The target is the tail fiber assembly protein from Emdodecavirus.

Target sequence: MIIYNYHPETKILIGADEADESPLEPGVYLIPAHATTIEPPEPLDGKYIVFLGNEWGYAEVPQTPPAPPVYVPPLPGEVTSVSARQFKLQLYYTGILEIVNGWAQTQPVPVQLAYEYSSTFVKNDPMMRQGFTDLGFTEEQMDDFFNAAALL

Starting minibinder: SLSPAERRRLLSQLRQQLELYGNQIRRADEKEEAGASAEERARLAEKRRNAREARRETRRKIAELQ

Co-folded model of the target and the binder:
């Protein structure tokens, strides 16, 4: 079944997806949050397609400048890095160690070497942040991951 | 068979994995919308397909535990 995802904050149409069938109720489909079965309208030049709650509409292209990418210094007491042991154990305890091992094998060699041979895993390192983003972590989930790992 | 506590913990892990795969799919769509090159679009399409397959498998595992 075709569903149409929209961004949780801006409501802008992201794209089409396939809804999964309920394992408990054949013929019933599971609709995720921030998705609709309502077909969006045709695109218009210079406009975004936005979901308005029970129908689609159009909005102007945003004119705000992009936020600059900046290193955010950690707050006092904030976890900034963990050992390789802590990192791999946390992957294991959250149930994603094999997922991340498989993901690493698909990465460029520098990322593979960093994953395999680093003794310390630094939260705010750009390669680290890109990896967590690729794996689907939010900032909050990444912070929670490192905070939990630091206790191991 | 799993204890009730072990089952709850596994379900929690699988639900977290669902969220990760959903984010991967949405981020691939967002990067394509932002003007990805032809080479990048091919890579994003493969990532999206793999994430959809993993999400489907994860949903199946959750259903088996409920």
């Amino acid at each position: 079944m075709i569903i149409y995802n929209y961004h949780p904050e801006t409501k802008i149409l992201i794209g089409a997806d396939e809804a999964d069938e309920s394992p408990l109720e054949p013929g019933v489909y599971l609709i995720p949050a921030h998705a609709t079965t309502i077909e969006p309208p045709e695109p218009l030049d210079g406009k975004y397609i936005v979901f308005l709650g029970n129908e689609w509409g159009y909005a102007e292209v945003p004119q705000t400048p992009p936020a600059p990418p900046v290193y955010v210094p950690p707050l006092p007491g904030e976890v900034t890095s963990v050992s390789a042991r802590q990192f791999k154990l946390q992957l294991y305890y959250t149930g994603i160690l094999e997922i991340v091992n498989g993901w690493a094998q698909t990465q460029p060699v520098p990322v593979q070497l960093a994953y395999e041979y680093s003794s310390t895993f630094v939260k705010n390192d750009p390669m680290m942040r890109q990896g967590f983003t690729d794996l689907g972590f939010t900032e909050e989930q990444m912070d929670d991951f490192f905070n939990a790992a630091a206790l191991l | 068979s799993l204890s009730p506590a072990e089952r709850r913990r596994l379900l929690s892990q699988l639900r977290q994995q669902l969220e990760l795969y959903g984010n991967q799919i949405r981020r691939a769509d967002e990067k394509e919308e932002a003007g990805a090159s032809a080479e990048e679009r091919a890579r994003l399409a493969e990532k999206r397909r793999n994430a959809r397959e993993a999400r489907r498998e994860t949903r199946r595992k959750i259903a088996e535990l409920q």

Nothing here was measured: every structure and every effect on binding is a computed prediction.

The first step is p.Lys31Glu, in the binder's first helix, where the lysine has no lasting contact with the target. With this mutation, affinity will probably stay put. The binder shifts its position, but the glutamate finds no partner either, which may be why reversing the charge matters so little. The starting design remains the reference, the best design so far.

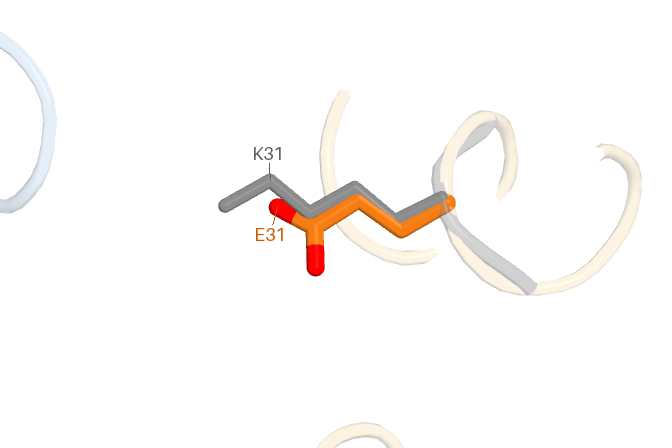
Binder mutation p.Lys31Glu, with the old binder laid onto the new pose, the old side chain gray and the new one orange; target residues, blue in close-ups, are too distant to appear. These views use one predicted model apiece and draw its polar contacts as dashes; a bond that most other predictions lack is treated as absent in the text.

Next is p.Arg27Lys, also in the first helix. The arginine hydrogen-bonds to the backbone of target Thr133 and Phe137 and rests against Thr133 and Gly136. What happens to predicted binding is that it goes down. Lysine keeps the charge but only leans on Thr133, suggesting that its single amine cannot replace arginine's broad guanidinium group.

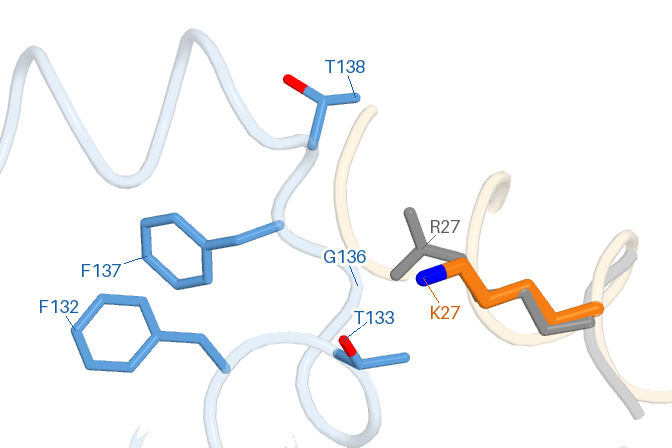
Binder mutation p.Arg27Lys beside target Phe132, Thr133, Gly136, Phe137 and Thr138.

In the second helix, p.Asn50Glu replaces an asparagine with no regular target partner. As a result, modelled affinity is neither gained nor lost. The pose moves, but the glutamate also stays out of contact, and the reference stands.

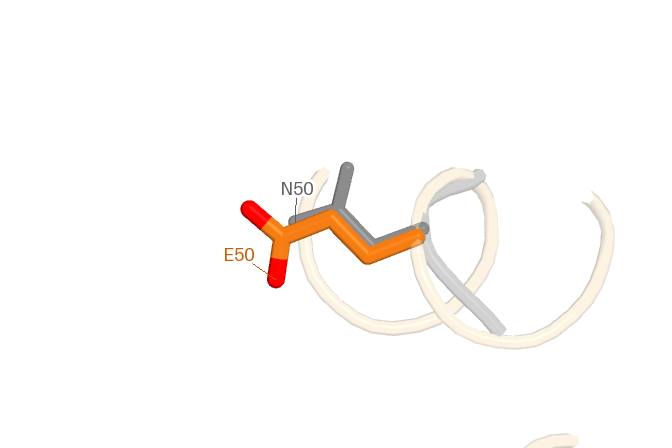
Binder mutation p.Asn50Glu, with the old binder laid onto the new pose and no target residue in range.

The step p.Arg27Phe/p.Ala38Glu changes both the arginine that bonds to the target's backbone and a second-helix alanine outside the interface. The prediction for this pair is favorable, and it becomes the reference. Phe27 lies against target Thr133, Gly136, Phe137 and Thr138, while Glu38 makes no steady contact. As the binder resettles, its Asn23 gains a hydrogen bond to target Gln141 and its Leu20 leaves Gly136. A flat ring may suit this helix end and loop, though this step alone cannot separate the mutations.

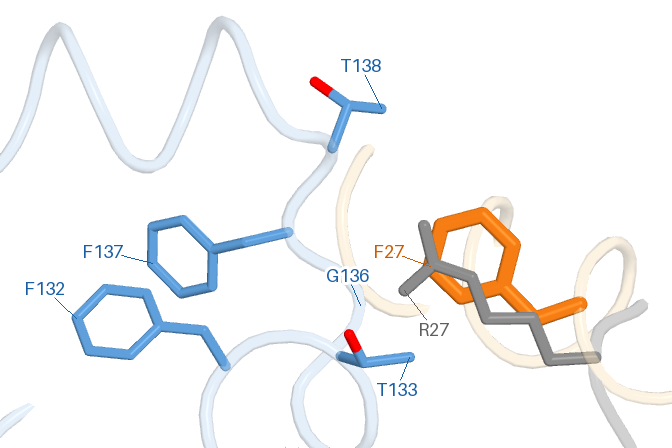
Binder mutation p.Arg27Phe beside target Phe132, Thr133, Gly136, Phe137 and Thr138.

On that background, p.Thr58Ile replaces a second-helix threonine that does not engage the target. With this change, affinity will probably increase, and it joins the reference. Ile58 does not engage the target either, but binder Lys47 now rests on target Asp134 and hydrogen-bonds to its backbone. The effect looks indirect, perhaps through how the second helix sits.

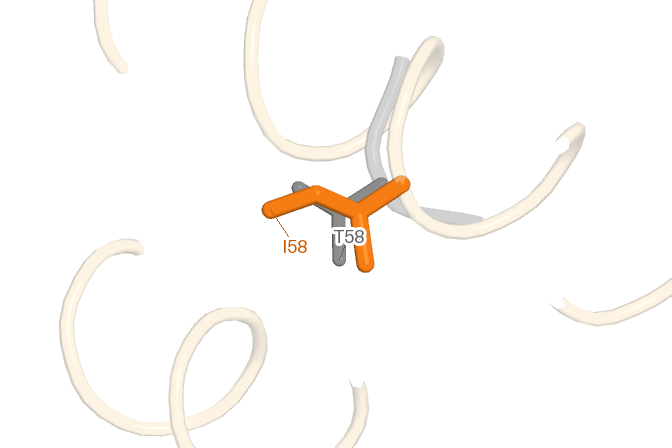
Binder mutation p.Thr58Ile, with no target residue near enough to draw.

Back in the first helix, p.Arg26Lys alters an arginine that only grazes target Thr138. What happens to computed binding is that it stays put. The pose shifts and the lysine has no steady partner, so that glancing contact probably contributes little. The reference keeps Arg26.

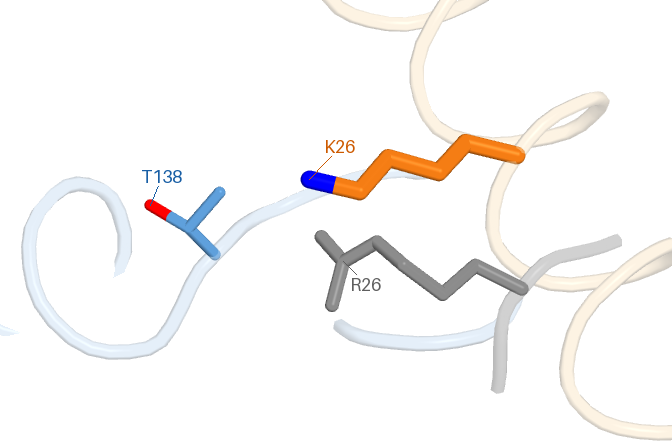
Binder mutation p.Arg26Lys near target Thr138.

The mutation p.Leu20Gln replaces a first-helix leucine that sits against target Phe137. As a result, a great deal of predicted affinity is lost. The binder can no longer be placed reliably, so there are no new contacts to read. A polar amide is plausibly a poor substitute for hydrocarbon next to an aromatic ring.

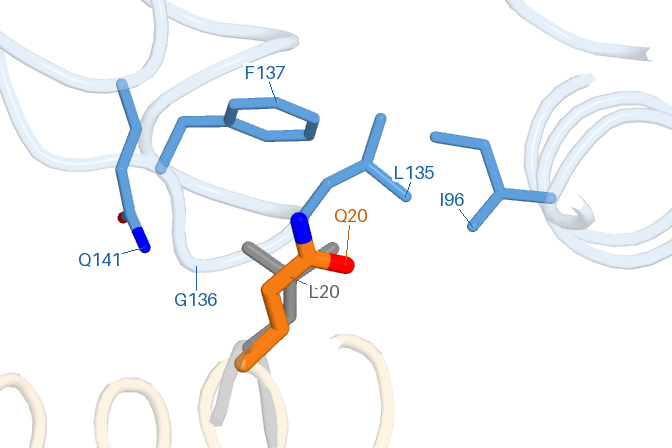
Binder mutation p.Leu20Gln laid onto the earlier pose, with target Ile96, Leu135, Gly136, Phe137 and Gln141.

One turn along, p.Asn23Ser changes an asparagine that nestles against target Gly136 and hydrogen-bonds to its backbone and to Gln141. The prediction is strongly unfavorable. No dependable pose emerges; serine is polar too, but probably too short to bridge those partners.

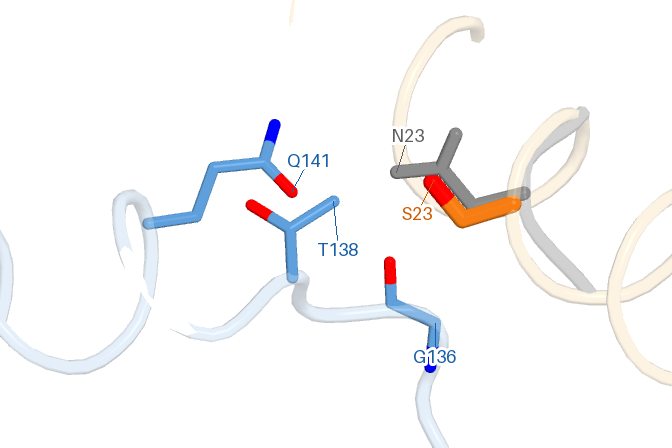
Binder mutation p.Asn23Ser laid onto the earlier pose, with target Gly136, Thr138 and Gln141.

With p.Leu20Glu, the leucine against target Phe137 becomes an acid. In that event, affinity will probably decrease sharply. The binder's placement is again uncertain, which would fit the high cost of burying a charge against a nonpolar surface.

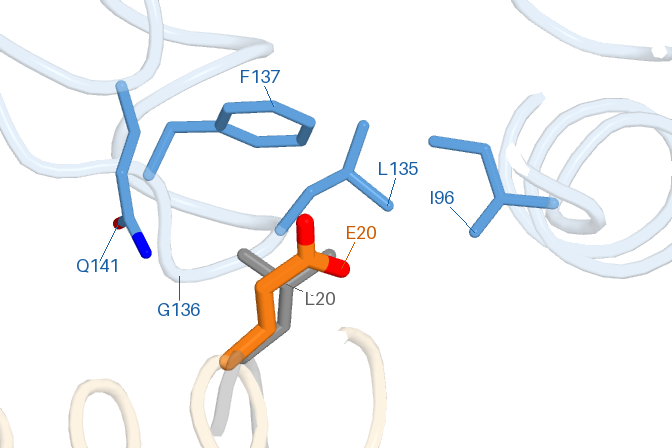
Binder mutation p.Leu20Glu laid onto the earlier pose, with target Ile96, Leu135, Gly136, Phe137 and Gln141.

The step p.Phe27Gln exchanges the ring covering target Thr133, Gly136, Phe137 and Thr138 for an amide. What happens to modelled binding is that it falls. Gln27 only hydrogen-bonds to the Thr133 backbone, and in the shifted pose binder Lys47 no longer rests on target Asp134. The new bond apparently does not repay the lost coverage.

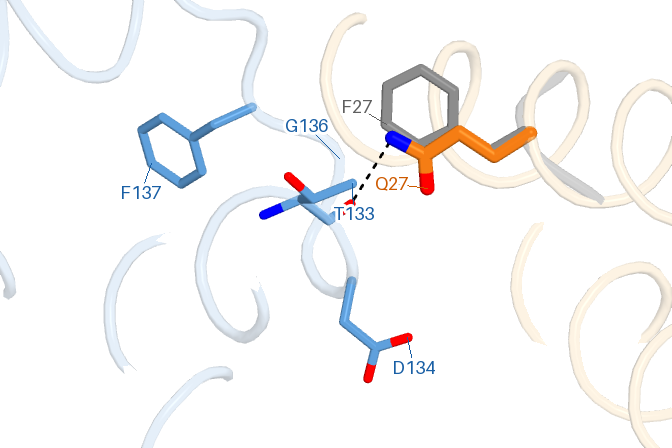
Binder mutation p.Phe27Gln, with the old binder laid onto the new pose, beside target Thr133, Asp134, Gly136 and Phe137.

Next, p.Glu19Arg reverses the charge of a first-helix glutamate that hydrogen-bonds to target Gln141. As a result, affinity is expected to be lost. The arginine merely brushes Gln141, the pose moves, and binder Lys47 stops pressing against target Asp134. Gln141 may need a hydrogen-bond acceptor here, which arginine's side chain cannot supply.

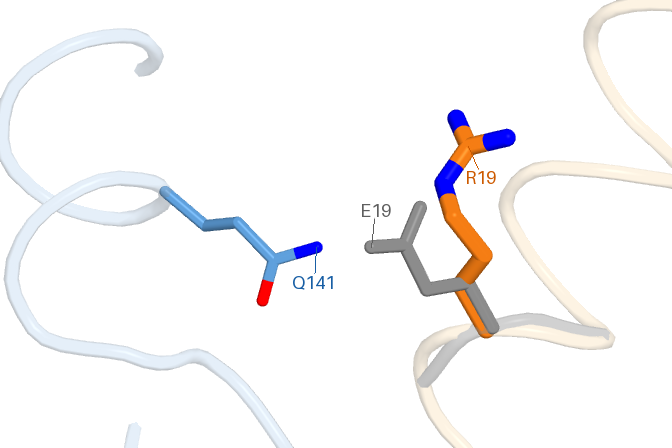
Binder mutation p.Glu19Arg, with the old binder laid onto the new pose, beside target Gln141.

The mutation p.Gln17Glu changes a first-helix glutamine that hydrogen-bonds to the backbone of target Gly95 and touches Ile99. The computed effect is highly unfavorable. In a shifted pose, Glu17 still touches Ile99, but the hydrogen bond is gone. Glutamate has nearly the same shape yet cannot donate a hydrogen to a backbone carbonyl, which is the likely problem.

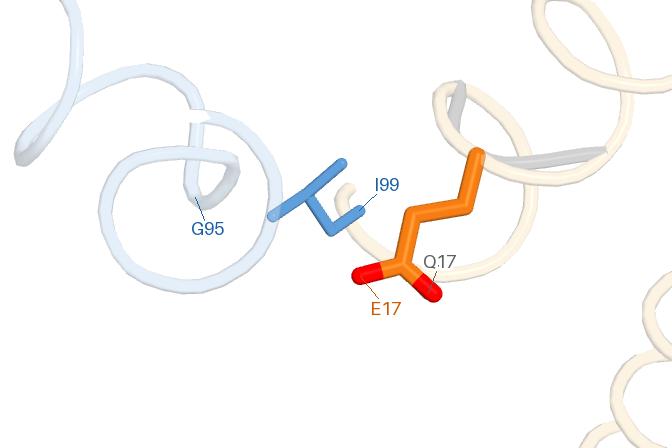
Binder mutation p.Gln17Glu, with the old binder laid onto the new pose, beside target Gly95 and Ile99.

With p.Phe27Arg, the ring lying across target Thr133 and the nearby loop reverts to the starting residue, while binder Glu38 and Ile58 stay. In this case, affinity will probably decrease. Arginine recovers its bonds to the backbone of target Thr133 and Phe137, but the pose shifts, binder Asn23 loses its bond to target Gln141, and binder Lys47 loses its packing against target Asp134. This isolates position 27: in this background, the phenylalanine itself is an advantage.

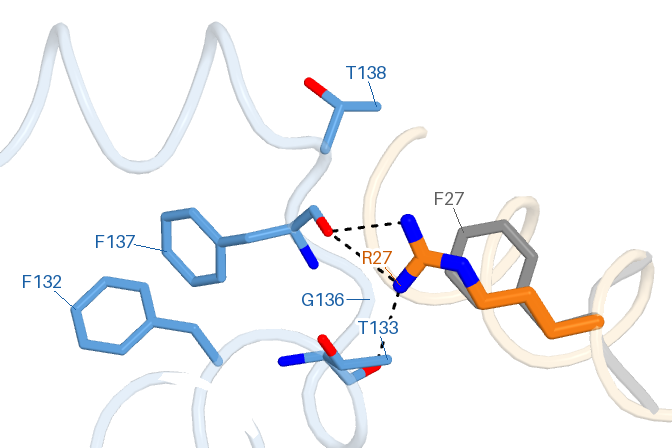
Binder mutation p.Phe27Arg, with the old binder laid onto the new pose, beside target Phe132, Thr133, Gly136, Phe137 and Thr138.

The step p.Tyr21Phe/p.Lys47Gln involves both helices. The tyrosine skims target Ile99, while the lysine holds target Asp134 through packing, a backbone hydrogen bond and a salt bridge. What happens to predicted binding is that it drops steeply. The pose moves and Phe21 settles against Ile99, but Gln47 has no lasting contact. Losing the grip on Asp134 is a plausible cause, although neither mutation is tested alone.

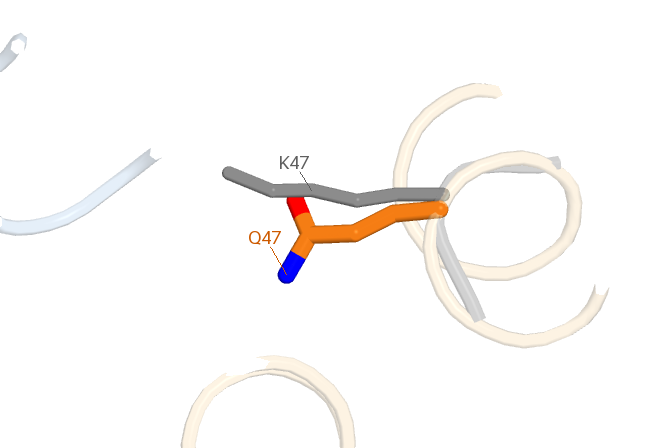
Binder mutation p.Lys47Gln, with the old binder laid onto the new pose and no target residue in range.

In the first helix, p.Gln24Glu replaces a glutamine that lies against target Leu135 and hydrogen-bonds to the backbone of Asp134 and Leu135. As a result, much of the modelled affinity is lost. No trustworthy pose remains. As at binder position 17, a donor is probably needed, and an acid might also be repelled by Asp134.

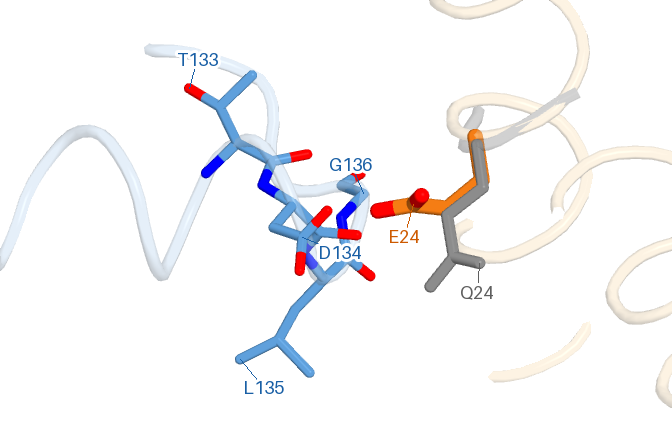
Binder mutation p.Gln24Glu laid onto the earlier pose, with target Thr133, Asp134, Leu135 and Gly136.

The mutation p.Gln16Phe replaces a first-helix glutamine in faint contact with target Thr94. The prediction is favorable, and this design becomes the reference. Phe16 fits against target Thr94, Ile96 and Phe137, apparently covering a largely nonpolar patch that the glutamine left unused.

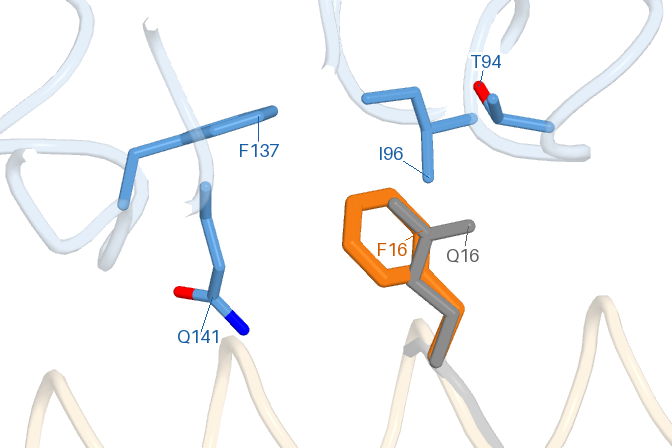
Binder mutation p.Gln16Phe, with the old binder laid onto the new pose, beside target Thr94, Ile96, Phe137 and Gln141.

Then p.Phe16Gly swaps that ring on target Thr94, Ile96 and Phe137 for glycine. With this mutation, affinity will probably decrease. Gly16 makes no steady contact, binder Leu20 loses touch with target Ile96, and binder Gln24 loses its bond to the backbone of target Asp134. The ring may help seat its neighbors, and glycine may also loosen the helix.

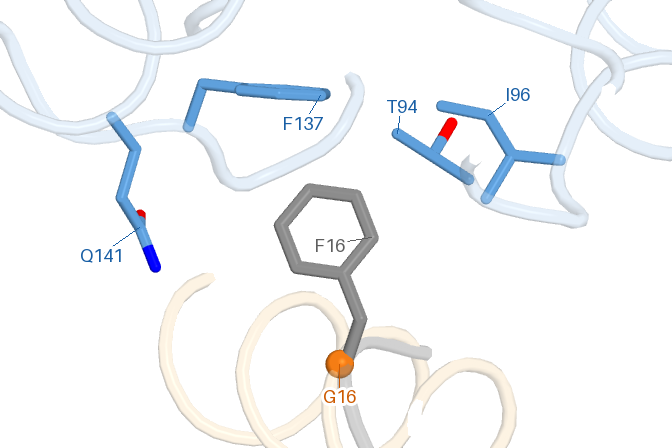
Binder mutation p.Phe16Gly beside target Thr94, Ile96, Phe137 and Gln141.

With p.Leu20Phe, an aromatic ring replaces the leucine, which in the reference touches target Ile96 and Phe137. What happens to computed binding is that it goes far down. The binder has no reliable placement. Since glutamine and glutamate also fare badly here, the site seems to need leucine's size and shape as well as its nonpolar character.

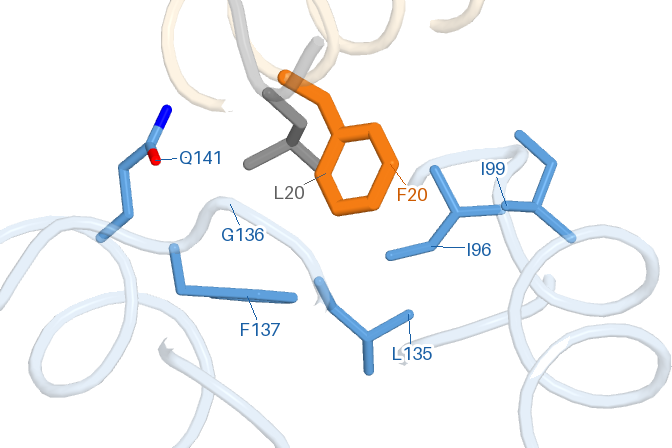
Binder mutation p.Leu20Phe beside target Ile96, Ile99, Leu135, Gly136, Phe137 and Gln141.

The step p.Phe16Arg puts an arginine in place of the ring against target Thr94, Ile96 and Phe137. As a result, predicted affinity suffers a large loss. In a shifted pose, Arg16 touches Thr94 and hydrogen-bonds to its backbone, but leaves Ile96 and Phe137. A charged group probably suits this patch poorly, even with a bond to offer.

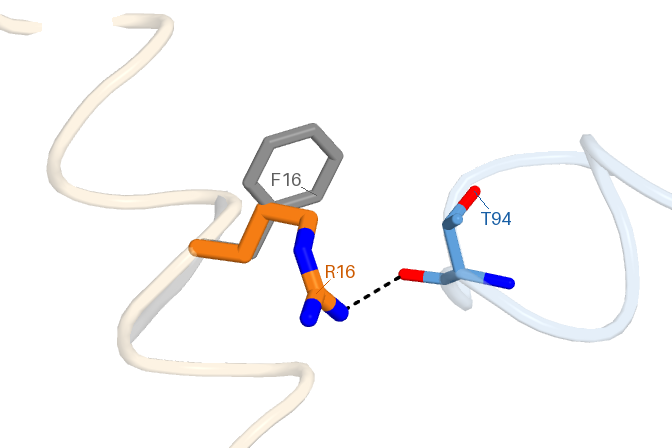
Binder mutation p.Phe16Arg, with the old binder laid onto the new pose, beside target Thr94.

The best design overall carries p.Gln16Phe/p.Arg27Phe/p.Ala38Glu/p.Thr58Ile. It is predicted to bind far better than the start, and its interface is modelled with confidence.

Final sequence: SLSPAERRRLLSQLRFQLELYGNQIRFADEKEEAGASEEERARLAEKRRNAREARREIRRKIAELQ

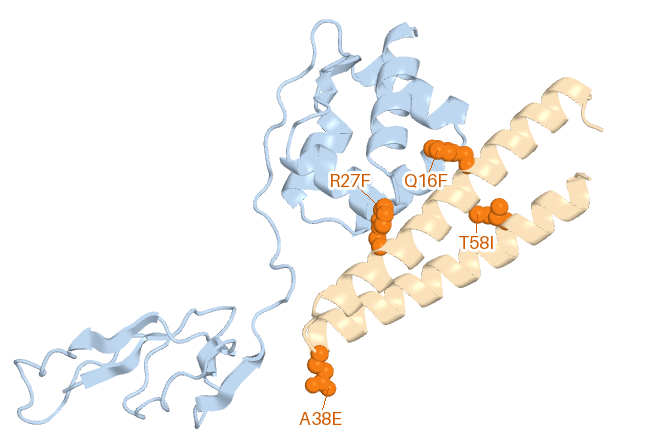
The whole final complex, with the target pale blue, the binder pale orange and the side chains that differ from the start as orange spheres.

The predictions favor a binder whose first helix carries most of the interface, with well-fitted nonpolar side chains. Phe16 and Leu20 cover target Ile96 and Phe137, while Phe27 lies over target Thr133 and the loop from Gly136 to Thr138. At positions 16 and 27, the ring outperforms polar alternatives even when they form hydrogen bonds.

Around these, the predictions favor amides that reach the target's backbone: binder Gln17 to Gly95, Asn23 to Gly136, and Gln24 to Asp134 and Leu135. Binder Gln13 does the same with target Tyr93, though it is never varied. Binder Glu19 and Asn23 both bond to target Gln141. From the second helix, Lys47 pairs with target Asp134 and seems worth keeping, Ile58 appears to help indirectly, and Glu38 has no demonstrated role of its own.

The binder changes to avoid, by these predictions, are glycine or arginine at 16, glutamate at 17 or 24, arginine at 19, a polar, charged or bulkier residue at 20, serine at 23, and the long polar side chains tried at 27.